# Fitting a nanobody to a mixed polar and nonpolar site on a HIRAN domain protein

A surface that mixes nonpolar and charged groups poses a double problem: a binder must shield the former from water without leaving the latter short of partners. The site considered here, on a HIRAN domain-containing protein, set prolines, tyrosines and a leucine beside an aspartate in a largely helical segment, with asparagines and histidines nearby.

Target sequence: MYSPTKLVDSFVISGLPYYDAPLIFDQLKLGSDLTIVPERDNPYDPEALALYSNNNKLGFIPKESNSLWSTLLFYGHQNIITCKITQLSDHHGHLLVKAGLYVIDAR

Starting nanobody sequence: QLQLVESGGGLVQAGGSMRLSCAASRNVPLIIMGWHRQAPGKQRELVAKIRDTTTDYADSVKGRFTISRDNTKNTVYLQMNSLKVEDTAVYYCGAVARDFYRLYWGQGTQVTVSS

Folding the sequences together gives this model.
Amino acid sequence: MYSPTKLVDSFVISGLPYYDAPLIFDQLKLGSDLTIVPERDNPYDPEALALYSNNNKLGFIPKESNSLWSTLLFYGHQNIITCKITQLSDHHGHLLVKAGLYVIDAR
Amino acid sequence: QLQLVESGGGLVQAGGSMRLSCAASRNVPLIIMGWHRQAPGKQRELVAKIRDTTTDYADSVKGRFTISRDNTKNTVYLQMNSLKVEDTAVYYCGAVARDFYRLYWGQGTQVTVSS
Repeated sequence: MYSPTKLVDSFVISGLPYYDAPLIFDQLKLGSDLTIVPERDNPYDPEALALYSNNNKLGFIPKESNSLWSTLLFYGHQNIITCKITQLSDHHGHLLVKAGLYVIDAR
Repeated sequence: QLQLVESGGGLVQAGGSMRLSCAASRNVPLIIMGWHRQAPGKQRELVAKIRDTTTDYADSVKGRFTISRDNTKNTVYLQMNSLKVEDTAVYYCGAVARDFYRLYWGQGTQVTVSS
């Protein structure tokens, strides 16, 4: 069954240097799926949404963008959302990973 | 400047065990530490990583290798059990220090597993 997706949001992954990306950056690929993992027990942001490439924690969806997605995931709508790497750069050790959030267009 | 020094490598028979150590030259907070390896003619691959108490392993070493850290000694260990000839490689310690958010690598230590 065909279910086209639409790009709904794009962002720079927040907190990238604090997690696994510096150690495994060479393994990241454009277009790879990212897993969104809610961190409801996060003391700084109960709506925090962590992003993983396989078992590698990359960081978070930025706080200013995460409320809609956190709400959708809270109510069980993970199956209509995909997250993919859209940009990778390493400028003199300053790493950047951009991602996009896509939603199934069921209209 | 932070230096990482690996030790514990060498020659071991298949089925044997070996423990690698990696010590940071300064007592600085380390965010994530890990071990990579590079066998002759192959690309460098992640073997194990640890951030806080969370660990992860390459499929090829799961159940045989264990990464751990001793924060009092600012040291990370790789316990390698049930070694196979295909584990032969140069093993590199990598770490990211909080103060600079930079990746540092050790010089590598050779592990050779003989049949």

All structures and outcomes were computed, and none was measured in the laboratory. Each trial was compared with the baseline, the best design up to that point. Residues are numbered sequentially along each chain, without an antibody numbering scheme.

## The binding loops over the target helix

In trial 1, I32R in CDR1 and Y101L in CDR3 of the binder together greatly weakened predicted binding. Binder Ile32 had rested against target Asp20 and Leu23, and Tyr101 against target Pro17 and Tyr18. The variant could not be placed reliably on the target. An arginine near an aspartate might seem attractive, but its long, charged side chain may have been a poor replacement for compact hydrocarbon beside Leu23. This trial alone could not separate the two substitutions.

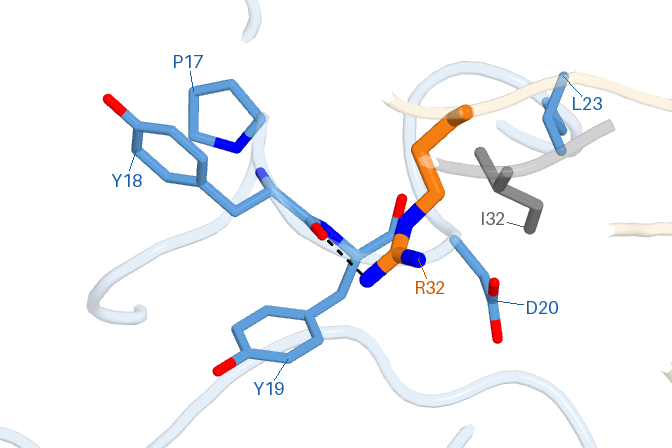
I32R with target Pro17, Tyr18, Tyr19, Asp20 and Leu23, showing the old side chain in gray, the new one in orange and target residues in blue. Only one of the repeated predictions is pictured each time, with dashes for its possible hydrogen bonds; the description keeps to bonds found in a majority of the models.

In trial 2, the form carrying Y101L alone was predicted to perform better against the target than the baseline. Leucine kept the contacts with target Pro17 and Tyr18, suggesting that this patch needed no aromatic partner. Binder His36 lost its packing against target Leu23, so the contacts did not explain the gain. Y101L was carried forward, and its success pointed to I32R as the liability in trial 1.

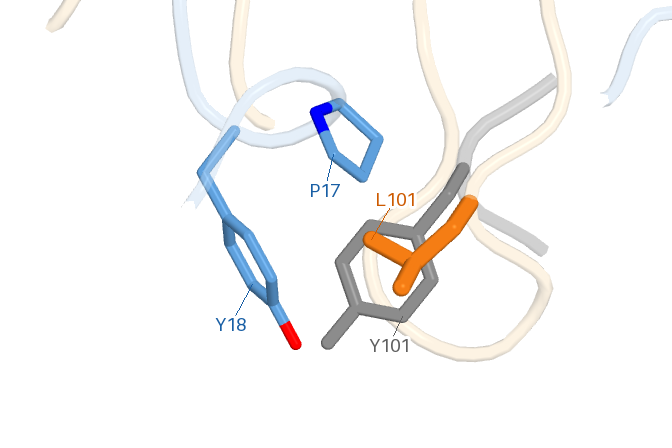
Y101L beside target Pro17 and Tyr18.

Trial 3 evaluated R51E with A97G, and the result was modelled as a far looser binder than the baseline. Arg51 in CDR2 had formed a salt bridge with target Asp20 and lain against Tyr19 and Lys57, whereas binder Ala97 had no stable contact. No dependable complex emerged. Placing a carboxylate near Asp20 probably turned attraction into repulsion, although glycine could also have loosened CDR3.

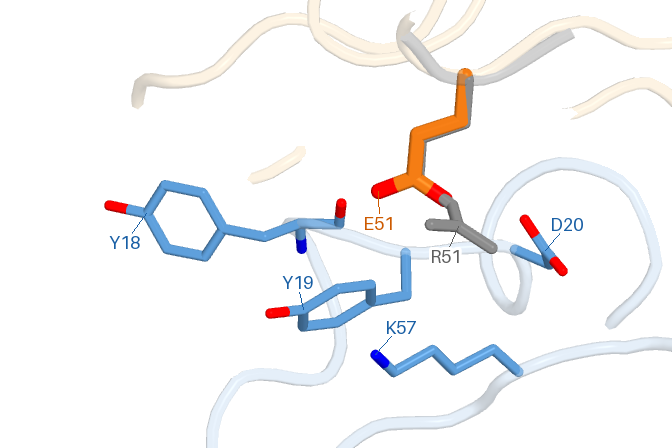
R51E, superimposed on the earlier design's pose, with target Tyr18, Tyr19, Asp20 and Lys57.

G94F, in trial 4, was predicted to disfavor complex formation strongly. Binder Gly94, at the base of CDR3, had only grazed target Leu23, and the variant had no well-defined binding position. Glycine often occupies places with little room for a side chain, and a phenyl ring may simply not have fitted.

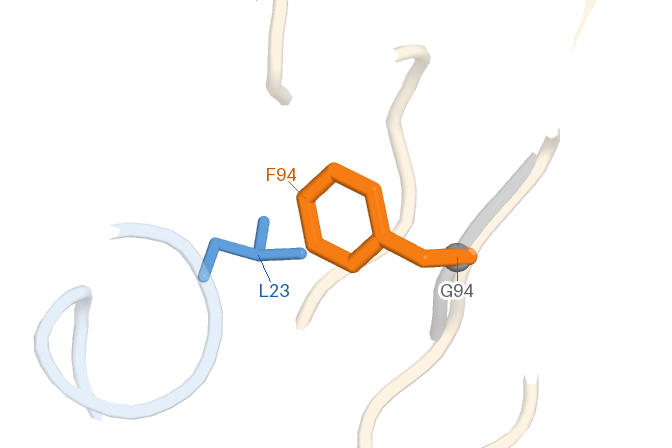
G94F, superimposed on the earlier design's pose, with target Leu23.

## The CDR2 edge and the base of CDR1

After D56S in trial 5, the binder showed a loss in predicted affinity relative to the baseline. Asp56 in CDR2 had touched target Asn55, but serine made no lasting contact. A new contact between binder Leu103 and target Pro22 did not compensate. The shorter, neutral side chain presumably gave up a useful polar interaction.

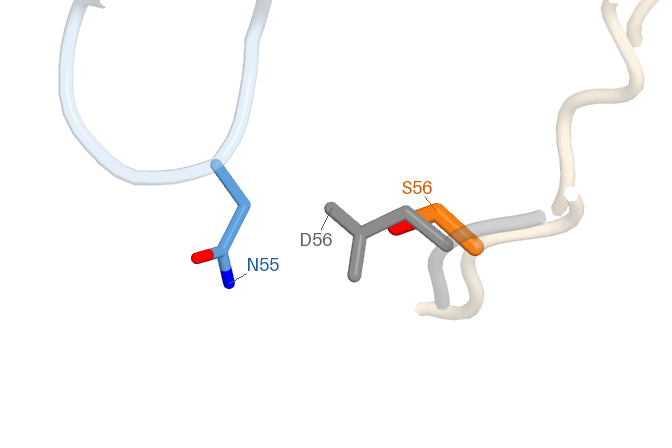
D56S beside target Asn55.

In trial 6, the CDR1 substitution M33A greatly strengthened predicted binding. Both methionine and alanine merely brushed target Leu23, and the contact changes lay elsewhere. Binder Arg102 gained packing against target His92 and a hydrogen bond to its backbone, while binder Lys49 settled against Leu23. Binder Leu46, Lys49 and Arg51 lost contacts with target Ile24, Asn55 and Lys57, respectively. Removing bulk may have let the loops seat more favorably. M33A joined Y101L in the baseline.

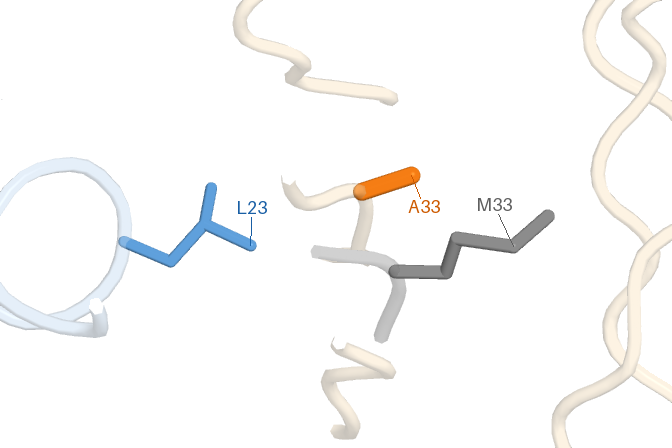
M33A beside target Leu23.

## CDR3 and the interface rim

Trial 7 tested V96I, which gave a much looser binder than the baseline in the prediction. Isoleucine still met target Pro22, as valine had, but binder Lys49, Arg102 and Leu103 lost packing against target Leu23, His92 and Gly93, respectively. In a snug position, even one extra carbon might wedge neighboring surfaces apart.

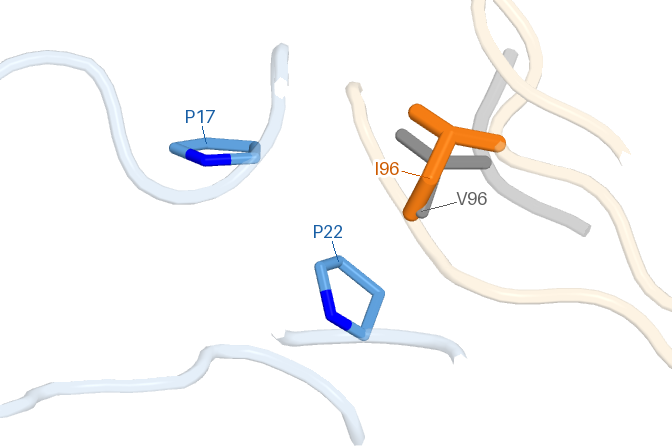
V96I with target Pro17 and Pro22.

L103S, in trial 8, was computed to disfavor the complex markedly. Serine retained the main-chain hydrogen bond to target Gly93 and the contact with Pro22, but no longer packed against Gly93. Binder Leu46 regained target Ile24. Since the hydrogen bond survived, the loss probably reflected the missing nonpolar surface of leucine.

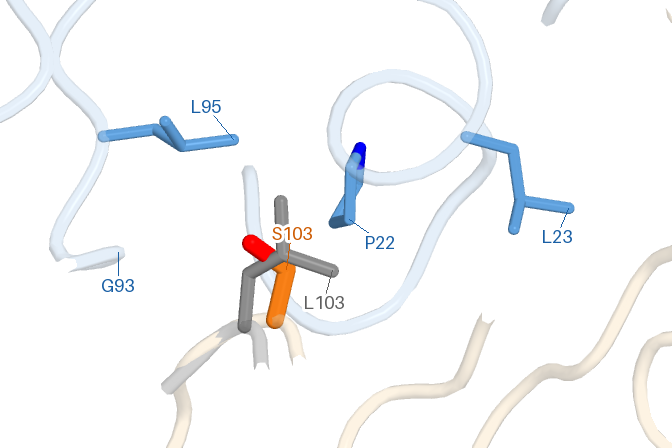
L103S with target Pro22, Leu23, Gly93 and Leu95.

After D56S and R98H in trial 9, predicted affinity was about level with the baseline, and neither was kept. Binder Asp56 and Arg98 had made only glancing contacts with target Asn56 and Tyr18, respectively, and their replacements made no consistent ones. Asp56 no longer lay against target Asn55 in this baseline, which may explain the contrast with trial 5, although compensation by R98H could not be excluded.

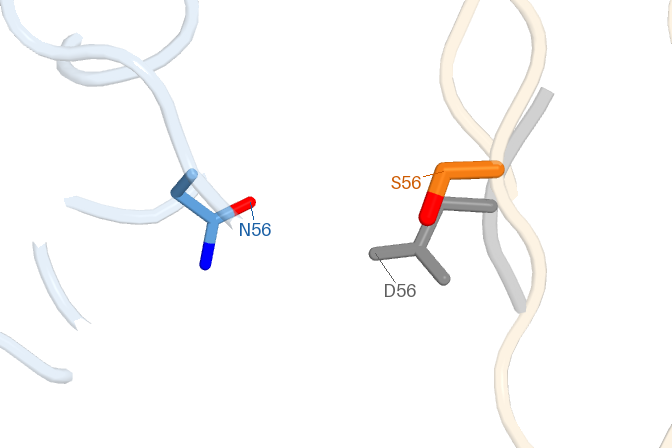
D56S beside target Asn56.

## The surface around target Asp20, Pro22 and Leu23

In trial 10, I32R in CDR1 and R51E in CDR2 severely weakened predicted binding. Binder Ile32 had covered target Asp20, Pro22 and Leu23, while Arg51 had touched target Tyr19 and paired with Asp20. The variant had no reliable docked arrangement. Supplying an arginine at position 32 evidently did not make up for reversing the charge at 51, consistent with the idea that a charge helps only where its side chain fits.

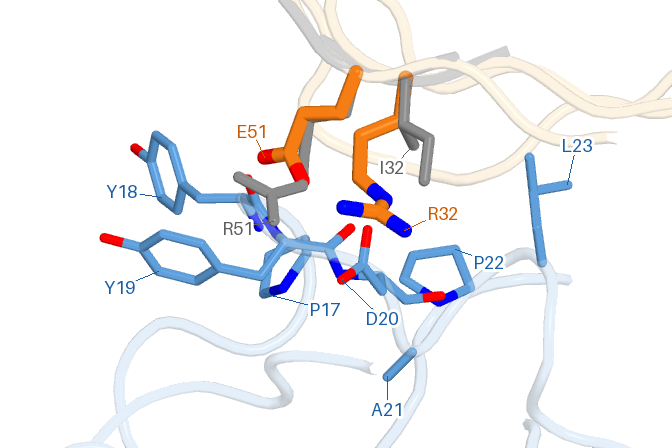
I32R and R51E, superimposed on the earlier design's pose, with target residues Pro17 through Leu23.

The V96M form in trial 11 was predicted to perform worse than the baseline. Methionine reached target Pro17 as well as Pro22, but binder Leu101 lost Pro17, and binder Lys49 lost both its packing against target Leu23 and its hydrogen bond to Asn56. The longer chain apparently gained contact at its neighbors' expense. Its flexibility may explain why it cost less than the branched isoleucine.

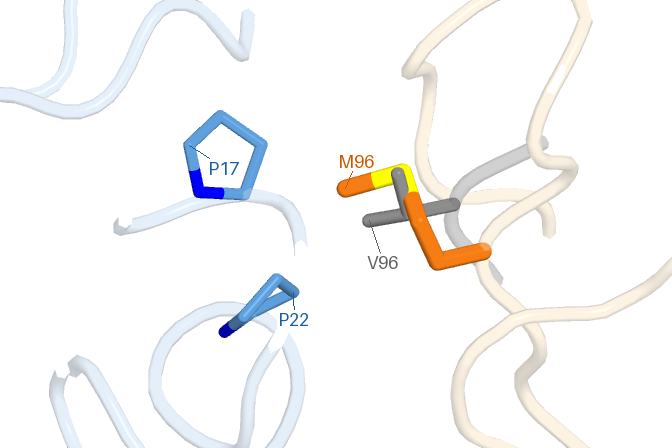
V96M with target Pro17 and Pro22.

Trial 12 examined G94A, which was modelled as about as tight a binder as the baseline and was not retained. Alanine, like glycine, scarcely reached target Leu23. Binder His36 gained packing against Leu23 as Trp105 lost it, and binder Arg102 lost packing against target His92. Position 94 thus seemed to have room for a methyl group, though not for the ring tried earlier.

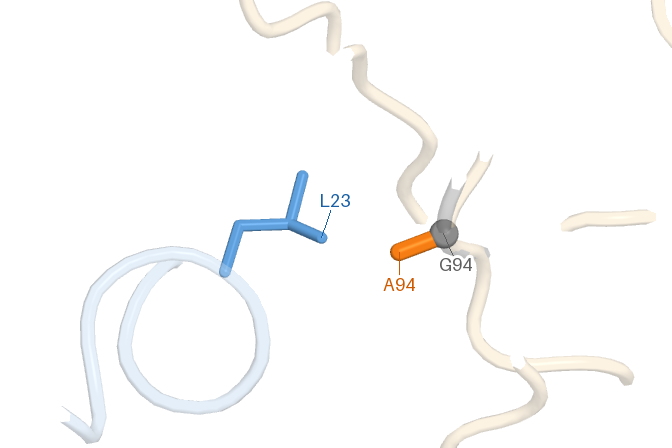
G94A beside target Leu23.

A33F, in trial 13, was predicted to disfavor complex formation strongly. Phenylalanine still hardly met target Leu23. Binder Ile32 exchanged target Asp20 for Tyr19, Lys49 lost target Leu23, and Arg102 lost its hydrogen bond to target His92, although binder His36 and Leu46 gained contacts. With both methionine and phenylalanine far behind alanine, bulk at position 33 appeared to act indirectly by displacing neighbors.

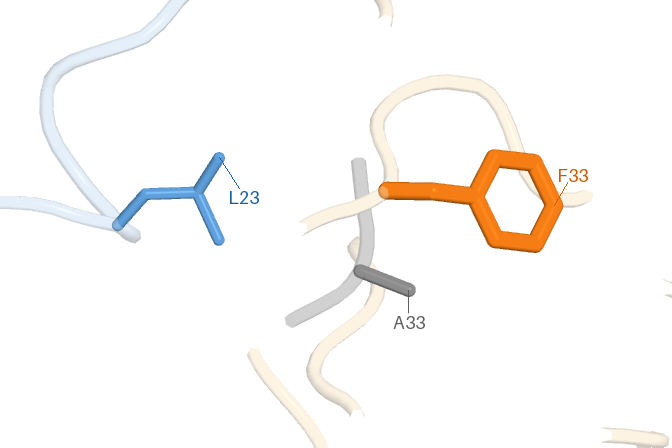
A33F beside target Leu23.

## The basic side chains and the target histidine loop

After K49W and L103V in trial 14, the binder showed a loss in computed affinity. Tryptophan stayed against target Asp20 and Leu23 but gave up the lysine's salt bridge to Asp20, hydrogen bond to Asn56 and contact with Ile24. Valine kept target Pro22 and the main-chain bond to Gly93, while its packing moved from Gly93 to Leu95. Binder Arg102 also lost packing against target His92. The missing charge was a plausible cause, but neither substitution was tested alone.

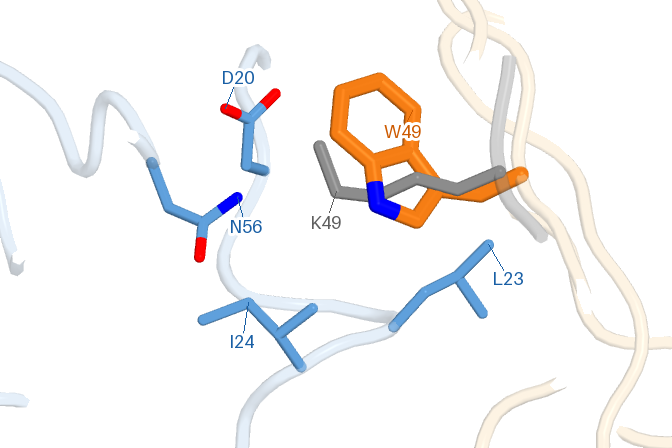
K49W with target Asp20, Leu23, Ile24 and Asn56.

In trial 15, the CDR3 substitutions V96W and R102S greatly weakened predicted binding. Tryptophan contacted target Pro17 and Pro22 and hydrogen-bonded to the Pro17 backbone, but binder Leu101 lost both Pro17 and Tyr18. Serine kept none of the arginine's contacts with target His92, Gly93 and His94. Crowding at the helix and release of the histidine loop could both have contributed.

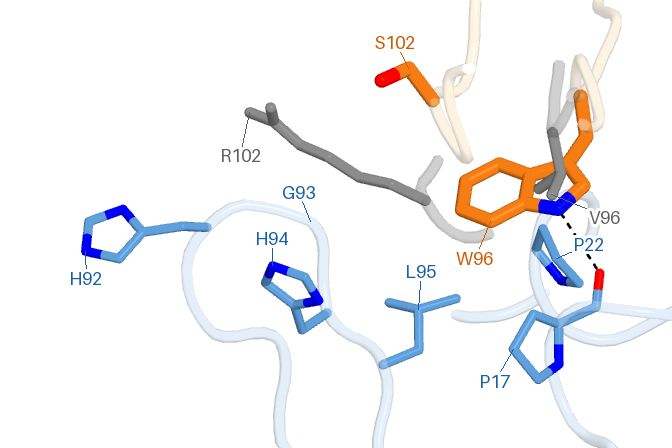
V96W and R102S with target Pro17, Pro22, His92, Gly93, His94 and Leu95.

The R51A form in trial 16 performed worse than the baseline in the prediction. Alanine lost the salt bridge to target Asp20 and the packing against Tyr19, with no other contact changes. This suggested that the arginine itself contributed, apart from any repulsion that glutamate had introduced.

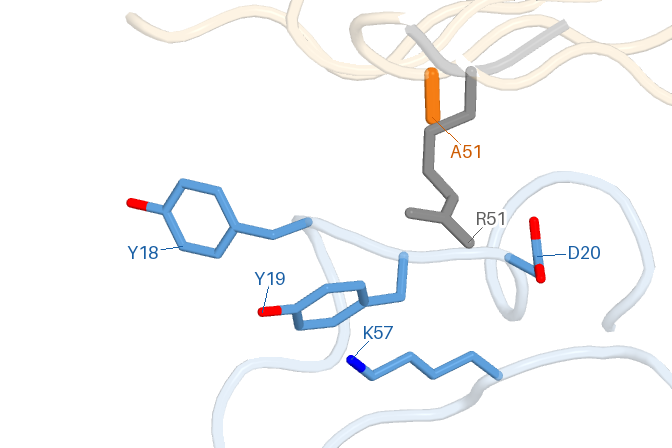
R51A with target Tyr18, Tyr19, Asp20 and Lys57.

Trial 17 evaluated R51K, which was predicted to bind about as tightly as the baseline and was not adopted. Lysine only skimmed target Tyr18, without the Asp20 salt bridge or Tyr19 contact. Binder Leu103 gained target Leu95, and Ile32 lost target Asp20. Since lysine served where alanine had not, a positive charge in the vicinity may have mattered more than that particular salt bridge.

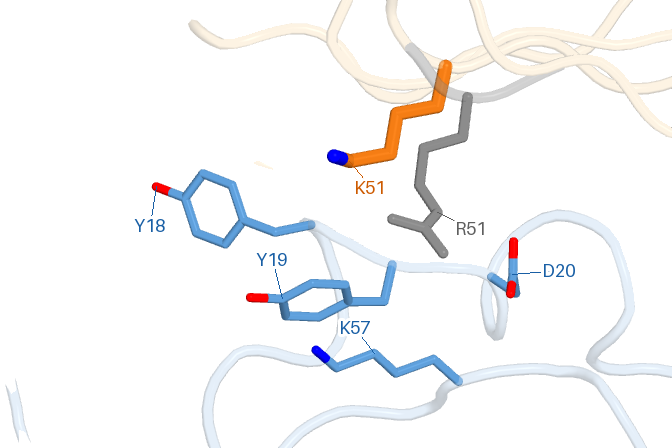
R51K with target Tyr18, Tyr19, Asp20 and Lys57.

R102H, in trial 18, was computed to disfavor complex formation. Arginine had stretched along target His92, Gly93 and His94 and hydrogen-bonded to the His92 backbone, whereas histidine found no steady partner. Among other changes, binder Leu103 lost its main-chain bond to Gly93, and Leu101 lost target Pro17. The arginine's reach probably helped anchor this stretch of CDR3.

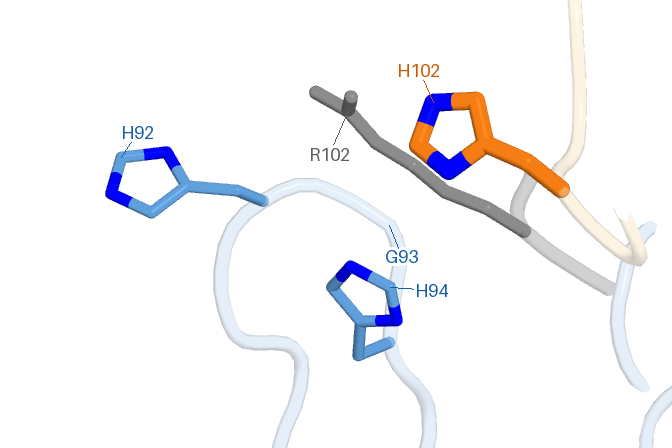
R102H with target His92, Gly93 and His94.

After L30F and F100D in trial 19, the binder showed a gain in predicted affinity over the baseline. Binder position 30 had no persistent target contact before or after. Phe100 had none either, and Asp100 only brushed target His94. These contacts did not explain the gain, and neither substitution could be credited alone. Both were kept.

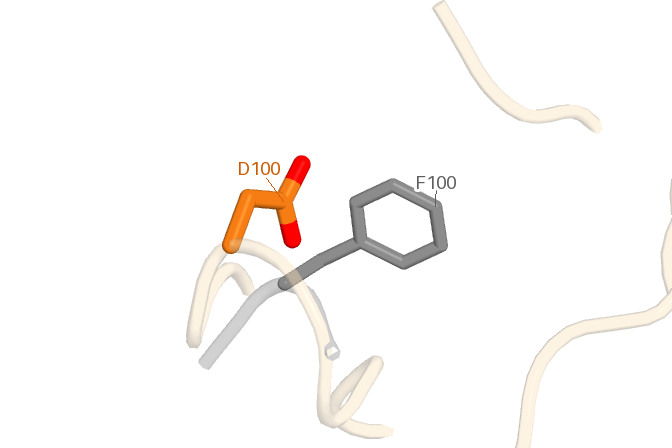
F100D, with no target residue close enough to be drawn.

## The interface as a whole

The best design of the series combined L30F, M33A, F100D and Y101L. It was predicted to bind far better than the starting nanobody, and its interface was modelled with confidence.

Final nanobody sequence: QLQLVESGGGLVQAGGSMRLSCAASRNVPFIIAGWHRQAPGKQRELVAKIRDTTTDYADSVKGRFTISRDNTKNTVYLQMNSLKVEDTAVYYCGAVARDDLRLYWGQGTQVTVSS

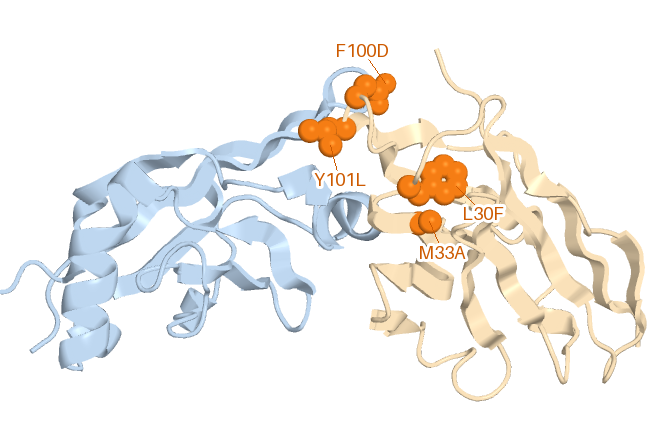
The final complex, with the target in pale blue, the binder in pale orange and side chains that differ from the start as orange spheres.

The predictions favored moderately sized aliphatic side chains over the target helix: binder Ile32 against Asp20, Pro22 and Leu23, Val96 and Leu103 against Pro22, and Leu101 against Pro17 and Tyr18. Binder Ile31, His36 and Trp105 completed this surface but were never varied. Near target Asp20, they favored positive charge, with arginine or lysine at binder position 51 and, less certainly, lysine at 49. The target histidine loop was best held by binder Arg102 and the main chain of Leu103.

The predictions also favored small residues at the edge of target Leu23, with alanine at binder position 33 and glycine or alanine at 94, and they supported Phe30 and Asp100 as a pair. They argued against bulk at 33 or 94, enlarging Val96, and shortening Arg102 or Leu103, and probably against arginine at 32 or an acidic side chain at 51.